# Nanobody mutations at a helical surface of Mediator subunit 31

A phenylalanine, sharing a helix with a histidine and a leucine, marks the site that this nanobody (VHH) design addresses on Chlamydomonas Mediator of RNA polymerase II transcription subunit 31. All interfaces described here are generated by a model, and all effects on binding are predicted from them rather than measured.

Target sequence: MTPDVMDIDSNQRRRCGEMETGCSNHQRAVIELEFVQCLANPHYLNWLAQNRYFEDQAFCNYLAYLQYWRQPEYSKFIQYPHCLFFLELVQSSEFRKAVANNLVSDFIHTQQYNFWKNYAVNRANEAV

Starting nanobody: EVQLVESGGGLVQAGGSLRLSCVASGINVEDYIMAWYRQPPGNERDWVATIFGSLTFYADSVKGRFTVSRDNAKNTLYLQMNSLEPEDTATYYCWDFKNDIWGQGTLVTVSS

Folding the sequences together gives this model.
């Protein structure tokens, strides 16, 4: 089974009203935003790699399509900025292979812990 | 406090080479995920290369031409750019993943 939008859409957007498969552009964008932000989780990236999702060309094409969230009019809605960094990195086949190694995902997680600890403080300082 | 200072930019002819430096203070470059980005004139900032541990990753547009490396004794990140093309013209930034800190950038201009 491909890990594309269909599984996310079927589980989360069945309350669409008129058509089960027809989501509004707003509903589609909400689903995409939730998924893109999951890419900030290195254990999720590790799981995708170990379960061979990166070997599915349709999934990789979907990841390439999602790069539009990097544009300023879309990136302003991102709450977990690492997701955009990893969205770029997963376009590299070398990174997709590397992140299957638990040591790589654990290393990223350790670096992220310090980032998240500092992120709230940095944002509060910027709000002044 | 963490600071990143890029240098080494300038004007170079197509086919030429440049080596950019990013000198860090307040962090130890050996232990961190670091990256190079570039911003072409009038465009968004684009990922170029990432280094973490012994691993390096490159955008397809620069793979085979650019090499990211670091000198732990000088606490410095490098970007070796070979076979430069006019499309490589941009302001180049280094980025510290852990602290979300950017340098001020160094301009690279590649003339045809």
């Amino acid at each position: 089974m491909t890990p594309d939008v269909m599984d996310i859409d079927s589980n989360q957007r069945r309350r669409c009203g008129e058509m089960e498969t027809g989501c509004s552009n707003h509903q589609r964008a909400v689903i995409e935003l939730e998924f893109v932000q999951c890419l900030a989780n290195p254990h999720y990236l590790n799981w995708l790699a170990q379960n061979r999702y990166f070997e599915d060309q349709a999934f990789c094409n979907y990841l390439a399509y999602l790069q539009y969230w990097r544009q300023p009019e879309y990136s302003k809605f991102i709450q977990y900025p690492h997701c955009l960094f990893f969205l770029e990195l997963v376009q590299s086949s070398e990174f997709r292979k590397a992140v299957a190694n638990n040591l790589v995902s654990d290393f990223i997680h350790t670096q992220q812990y310090n980032f998240w600890k500092n992120y709230a403080v940095n944002r509060a300082n910027e709000a002044v | 406090e963490v600071q990143l200072v890029e240098s080494g930019g300038g004007l170079v002819q197509a086919g030429g080479s440049l080596r950019l430096s990013c000198v860090a203070s307040g962090i130890n470059v050996e232990d961190y995920i670091m990256a190079w980005y570039r911003q072409p004139p009038g465009n968004e900032r684009d990922w170029v290369a990432t280094i973490f541990g012994s691993l390096t990753f490159y955008a397809d547009s620069v793979k085979g031409r650019f090499t990211v490396s670091r000198d732990n004794a000088k606490n410095t990140l490098y970007l070796q750019m070979n076979s430069l093309e006019p499309e490589d013209t941009a302001t180049y930034y280094c980025w510290d993943f852990k602290n979300d800190i950017w340098g001020q950038g160094t301009l690279v201009t590649v003339s045809s």

Residues are numbered sequentially along each chain, not by an antibody convention. Each candidate is made from, and compared with, the working design, meaning the best sequence up to that point.

## CDR1 and the neighbouring loops

The first candidate combines Y32H and A35E in CDR1. From what the model says, the pair likely diminishes binding greatly. Beforehand, binder Y32 only grazes target Q111 and binder A35 has no steady partner; afterwards, the nanobody cannot be placed reliably. A charge at the normally tucked-in position 35 may be costly, but this candidate does not separate the mutations.

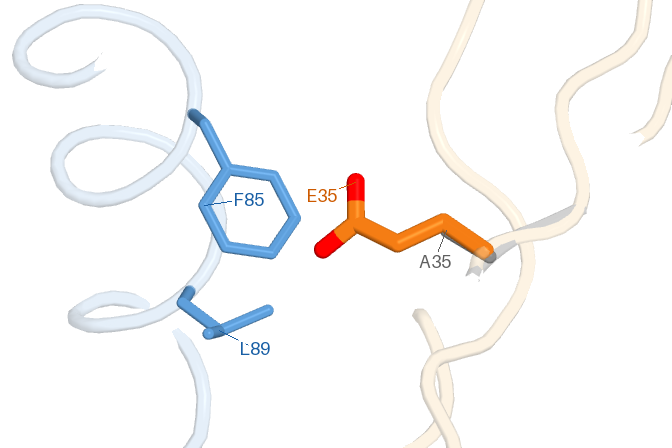
A35E laid onto the earlier design's pose near target F85 and L89, with the old side chain gray, the new one orange and target residues blue. Each close-up shows one of several predicted models, with close polar atoms joined by dashes; only those that persist from model to model count as bonds in the text.

The sequence containing L55F, in CDR2, is predicted to bind the target more loosely. The leucine just brushes target A98 and V104, whereas the phenylalanine packs against both. The fuller contact does not explain the loss, and L55 stays.

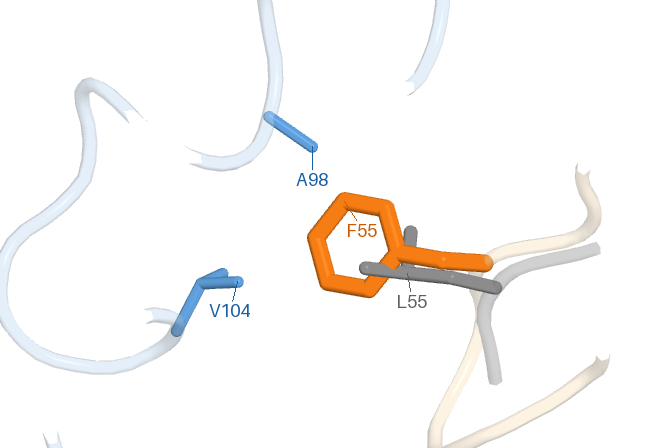
L55F beside target A98 and V104.

On this prediction, I33Y in CDR1 would make binding much weaker. The isoleucine rests against target F107, I108 and Q111, and the tyrosine variant has no dependable pose. A long ring with a polar tip may fit poorly where a compact aliphatic group meets the helix.

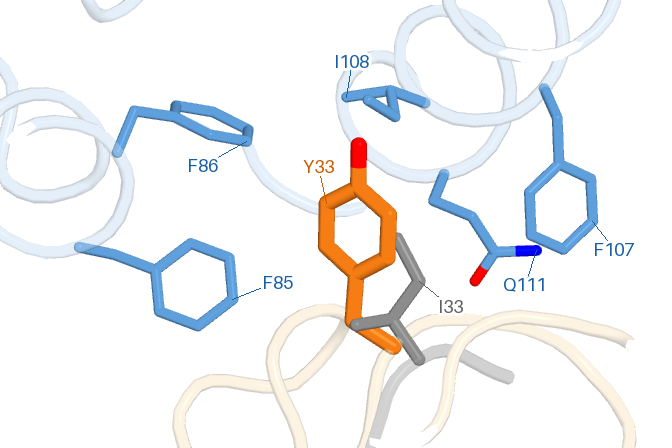
I33Y laid onto the earlier pose, among target F85, F86, F107, I108 and Q111.

Upon mutations I33G and F97I, the complex is expected to form far less readily. Binder F97, in CDR3, ordinarily lies among target H82, F85, F86, Q111 and Q112, next to the patch covered by binder I33. With both side chains reduced, no credible arrangement emerges. Lost hydrophobic packing is a plausible cause, though its division between the positions is unknown.

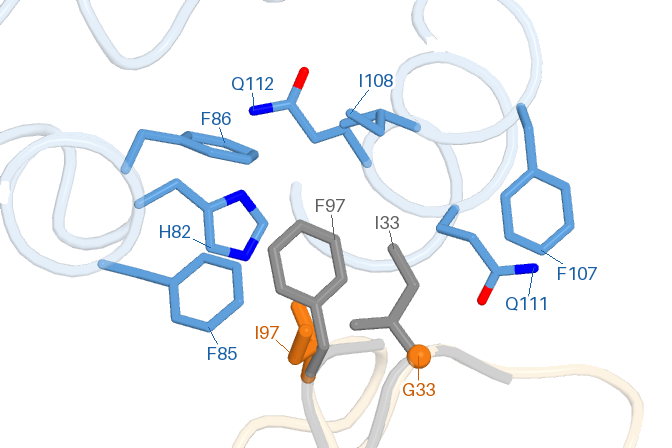
F97I and I33G laid onto the earlier pose, with target H82, F85, F86, F107, I108, Q111 and Q112.

## CDR3 and the adjoining face

The next candidate pairs Y32N in CDR1 with K98W in CDR3, which the model suggests greatly diminishes binding. Binder position 32 gives up its faint contact with target Q111, and position 98 moves from target N114 to F115. Binder I33 also reaches target F85. These shifts do not reveal which mutation is responsible.

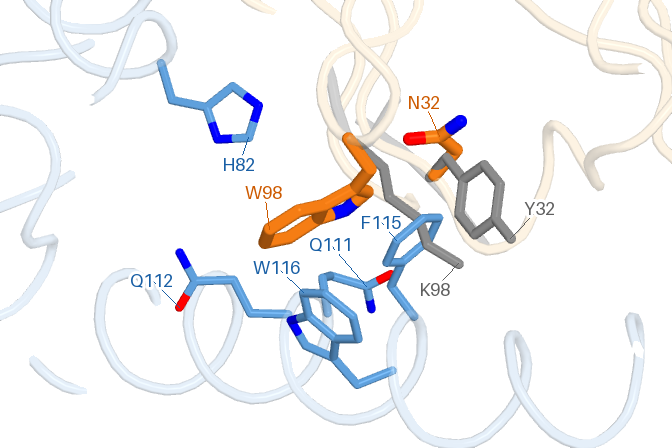
K98W and Y32N, with the old binder laid onto the new pose, near target H82, Q111, Q112, F115 and W116.

The sequence containing K98W alone is predicted to bind far more loosely. The tryptophan trades target N114 for H82, Q111, Q112 and F115. Meanwhile, binder I33 gains target F85 but loses F107, and the salt bridges from binder D46 to target R70 and from binder K63 to target E94 disappear. The bulky ring appears to win local packing by displacing the wider interface, and it does not need Y32N to cause a large loss.

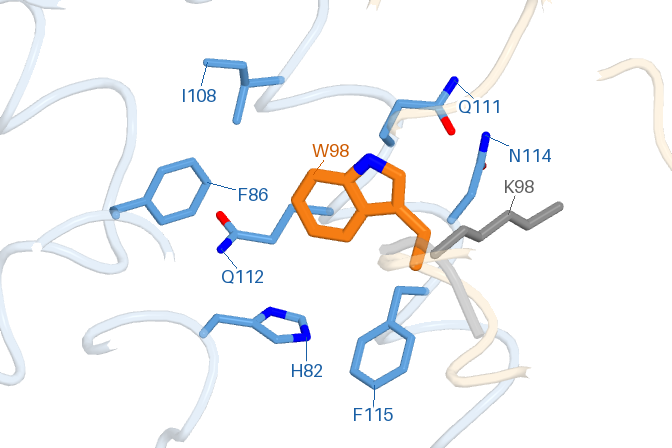
K98W with target H82, Q111, Q112, N114 and F115.

As modelled, W95Y in CDR3 would make binding weaker. Either ring lies against target F85, which binder I33 now touches too. The contacts offer no clear explanation, although tryptophan's broader ring may cover this hydrophobic spot better.

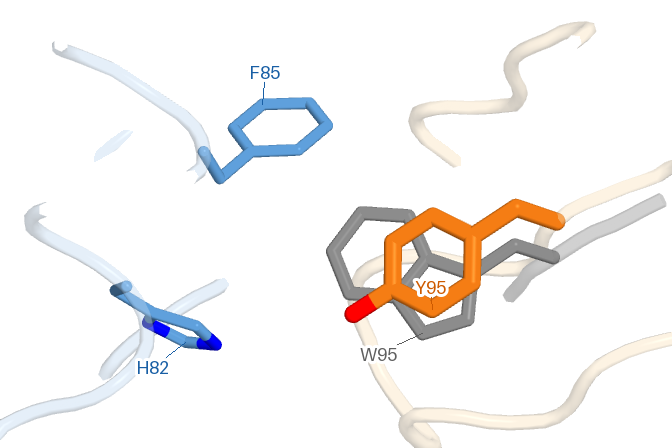
W95Y beside target H82 and F85.

Upon A35R in CDR1, the complex is predicted to form far less readily. The alanine makes no lasting target contact, yet arginine leaves the nanobody's placement uncertain. Together with the candidate containing A35E, this suggests little room for a larger, charged side chain of either sign. The starting sequence remains the working design.

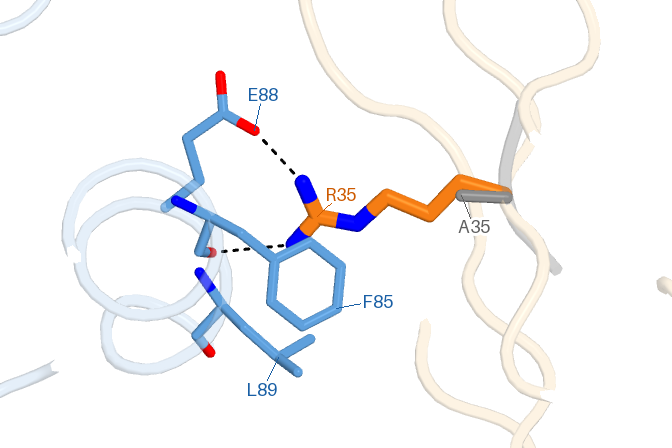
A35R near target F85, E88 and L89.

## The hydrophobic surface between the helices

From what the model says, F52M in CDR2 likely enhances binding. The phenylalanine contacts target F95, V104, F107 and I108, while the methionine keeps only F107 and I108. A flexible, still hydrophobic chain may settle against this helix more comfortably than a rigid ring, though the contacts alone do not account for the gain. F52M enters the working design.

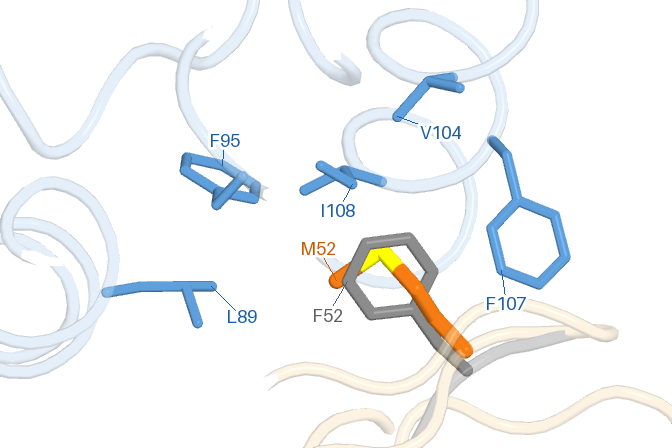
F52M among target L89, F95, V104, F107 and I108.

The sequence containing F57D, also in CDR2, is expected to bind much more loosely. In the working design the ring covers target L89, E94, F95 and A98; with aspartate, the model finds no convincing pose. The mutation removes nonpolar surface and would put a negative charge near target E94, both probably unfavorable.

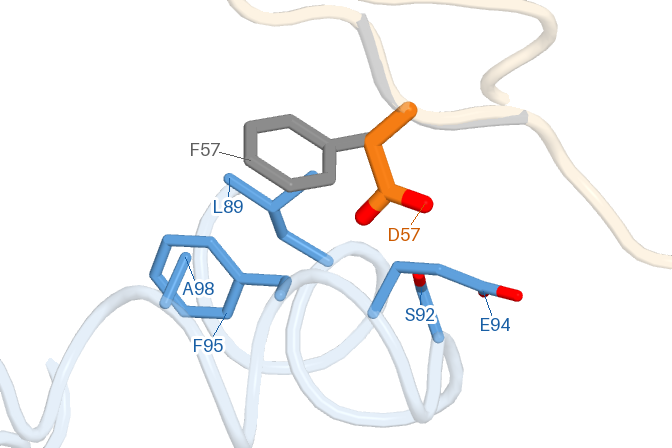
F57D laid onto the earlier pose, near target L89, S92, E94, F95 and A98.

On this prediction, F97Y in CDR3 would weaken binding. Tyrosine retains the packing against target H82, F85, F86, Q111 and Q112 and adds hydrogen bonding to H82, partly through backbone, but loses I108. The new bonding may not repay the cost of fitting a hydroxyl into a largely hydrophobic pocket. Binder F97 is retained.

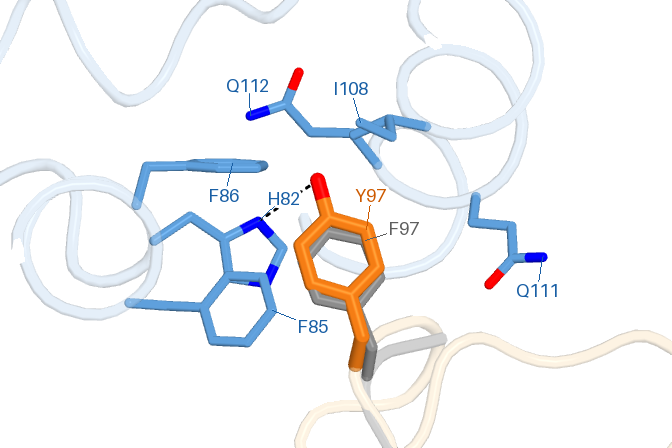
F97Y among target H82, F85, F86, I108, Q111 and Q112.

Upon I33G alone, the modelled complex forms far less readily. Glycine removes the CDR1 side chain that meets target F107, I108 and Q111, and no reliable pose remains. Since tyrosine also fares badly, the position seems to need a hydrophobic group of intermediate size. Glycine may additionally loosen the loop.

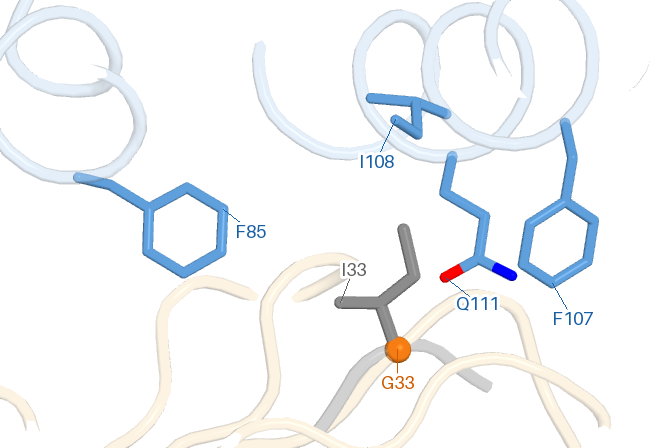
I33G laid onto the earlier pose, with target F85, F107, I108 and Q111.

Combining D31L in CDR1 with F97T in CDR3 likely diminishes binding sharply, according to the model. Binder D31 ordinarily makes a backbone hydrogen bond to target Q111, and binder F97 fills the pocket beside target F85 and F86. The variant's placement is too uncertain to assign contacts. A small, polar threonine would probably underfill that pocket, but D31L may also contribute.

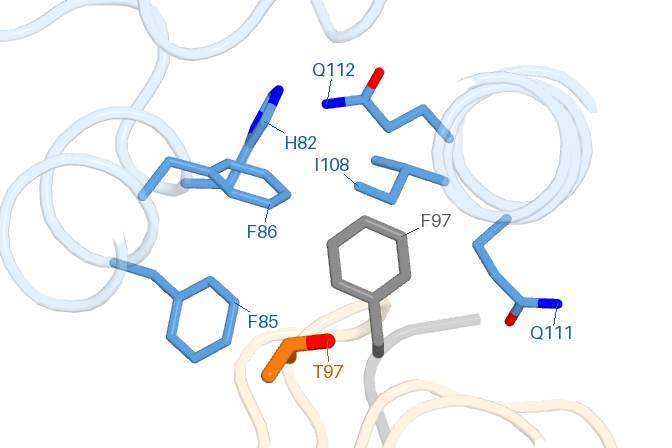
F97T laid onto the earlier pose, among target H82, F85, F86, I108, Q111 and Q112.

The sequence containing F57Y is predicted to bind far more loosely. Only a hydroxyl is added to the CDR2 ring lying on target L89, E94, F95 and A98, yet the model no longer settles on a pose. As with aspartate, a polar group may be poorly accommodated here. The working design still carries only F52M.

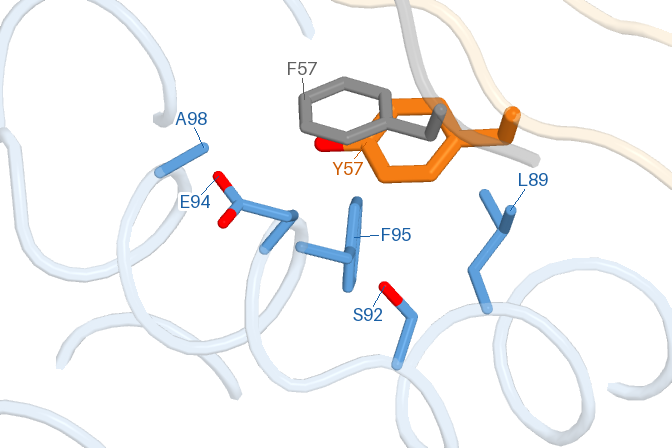
F57Y laid onto the earlier pose, near target L89, S92, E94, F95 and A98.

## The rim around target Q111 and F115

On this prediction, D31N in CDR1 together with D100I in CDR3 would make binding stronger. Binder position 31 keeps its backbone hydrogen bond to target Q111. At position 100, aspartate touches only target F115, whereas isoleucine also reaches P81 and H82; framework residue E44 additionally meets target Q71. A nonpolar chain plausibly suits those rings better than a carboxylate, but neither mutation is tested alone. Both are carried forward.

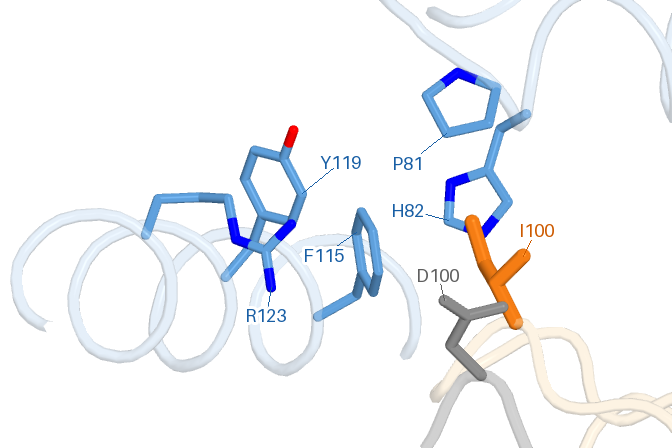
D100I with target P81, H82, F115, Y119 and R123.

Upon K98Q in CDR3, the complex is expected to form about as readily as before. Glutamine preserves the lysine's contact with target N114 and adds a hydrogen bond to it. At the rim, such a bond may merely replace one to water. The working design keeps K98.

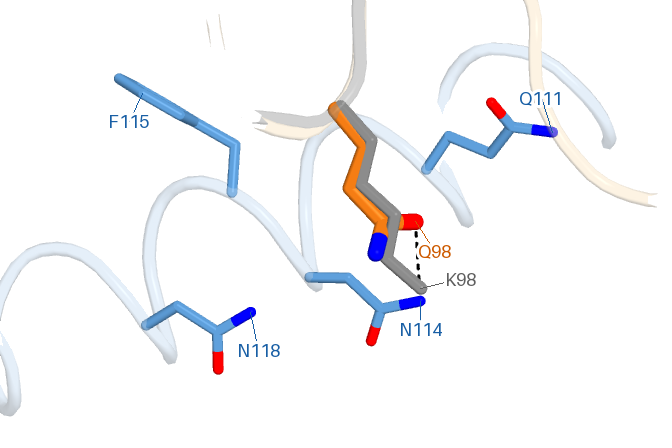
K98Q near target Q111, N114, F115 and N118.

From what the model says, N31K in CDR1 likely has little effect on binding. The backbone hydrogen bond to target Q111 persists with lysine, as with asparagine and aspartate, which may explain why this exchange matters so little. Binder N31 stays.

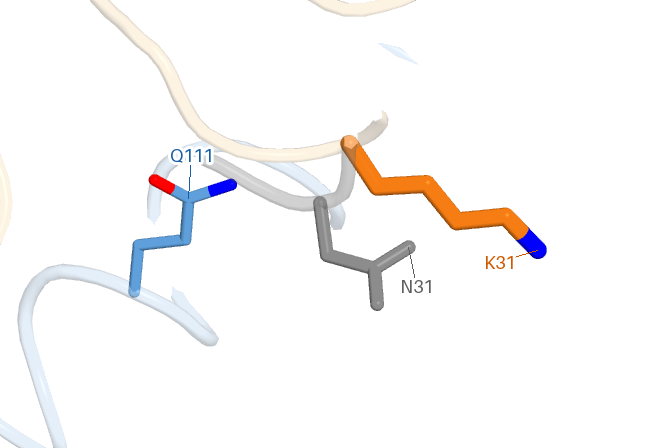
N31K beside target Q111.

The sequence containing Y32H, in CDR1, is predicted to bind the target more tightly. Histidine, like tyrosine, only skims target Q111, but binder I33 gains contact with target F85 and binder K98 with target Q111. The smaller ring may help indirectly by letting nearby residues settle. This points to A35E as the likelier liability in the first candidate, although the surrounding sequence has since changed. Y32H is kept.

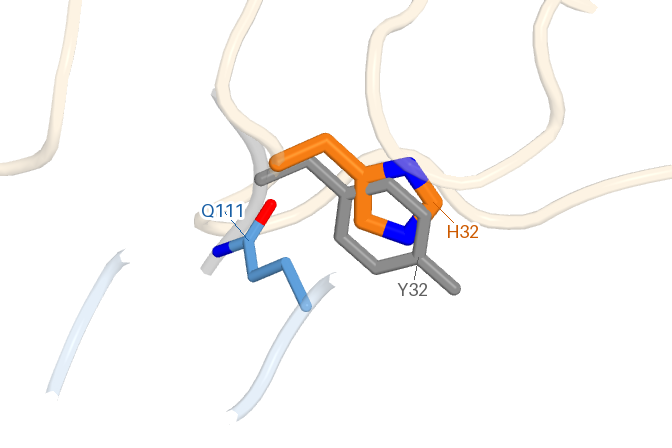
Y32H beside target Q111.

## The interface as a whole

The best design carries D31N, Y32H, F52M and D100I. It is predicted to bind far better than the starting nanobody, and its interface is modelled with confidence.

Final nanobody: EVQLVESGGGLVQAGGSLRLSCVASGINVENHIMAWYRQPPGNERDWVATIMGSLTFYADSVKGRFTVSRDNAKNTLYLQMNSLEPEDTATYYCWDFKNIIWGQGTLVTVSS

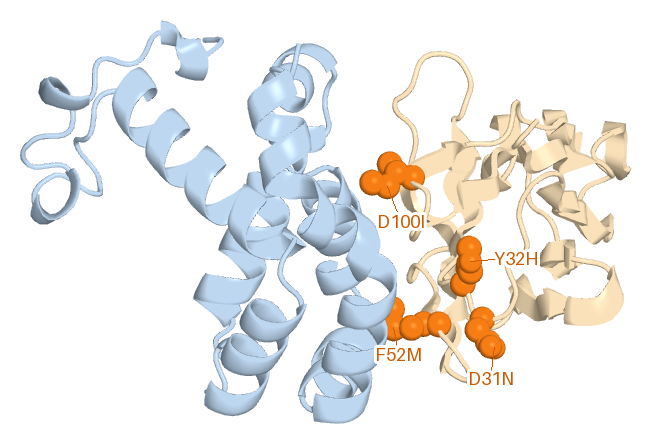
The whole final complex, with the target pale blue, the binder pale orange and side chains that differ from the start as orange spheres.

The predictions favor a closely fitted hydrophobic centre. On the binder, this means phenylalanine at 97 between target H82, F85, F86 and I108, tryptophan at 95 against target F85, and isoleucine at 33 spanning target F85, F107 and I108. In CDR2, they favor flexible methionine at 52, leucine over phenylalanine at 55, and phenylalanine at 57 against target L89 and F95.

The framework supports this centre in the model, although it is never mutated: binder W47 lies on target E88, L89 and S92, binder E44 and D46 pair with target R70, and binder K63 pairs with target E94. At the binder's rim, the predictions favor histidine at 32 and isoleucine at 100 together with asparagine at 31, while tolerating lysine at 31 or glutamine at 98.

They disfavor large charged residues at binder position 35, glycine or tyrosine at 33, tryptophan at 98, aspartate at 57, and tyrosine in place of the rings at 57, 95 or 97. On this surface, side chains of the appropriate size and polarity are predicted to serve better than those that simply add contacts.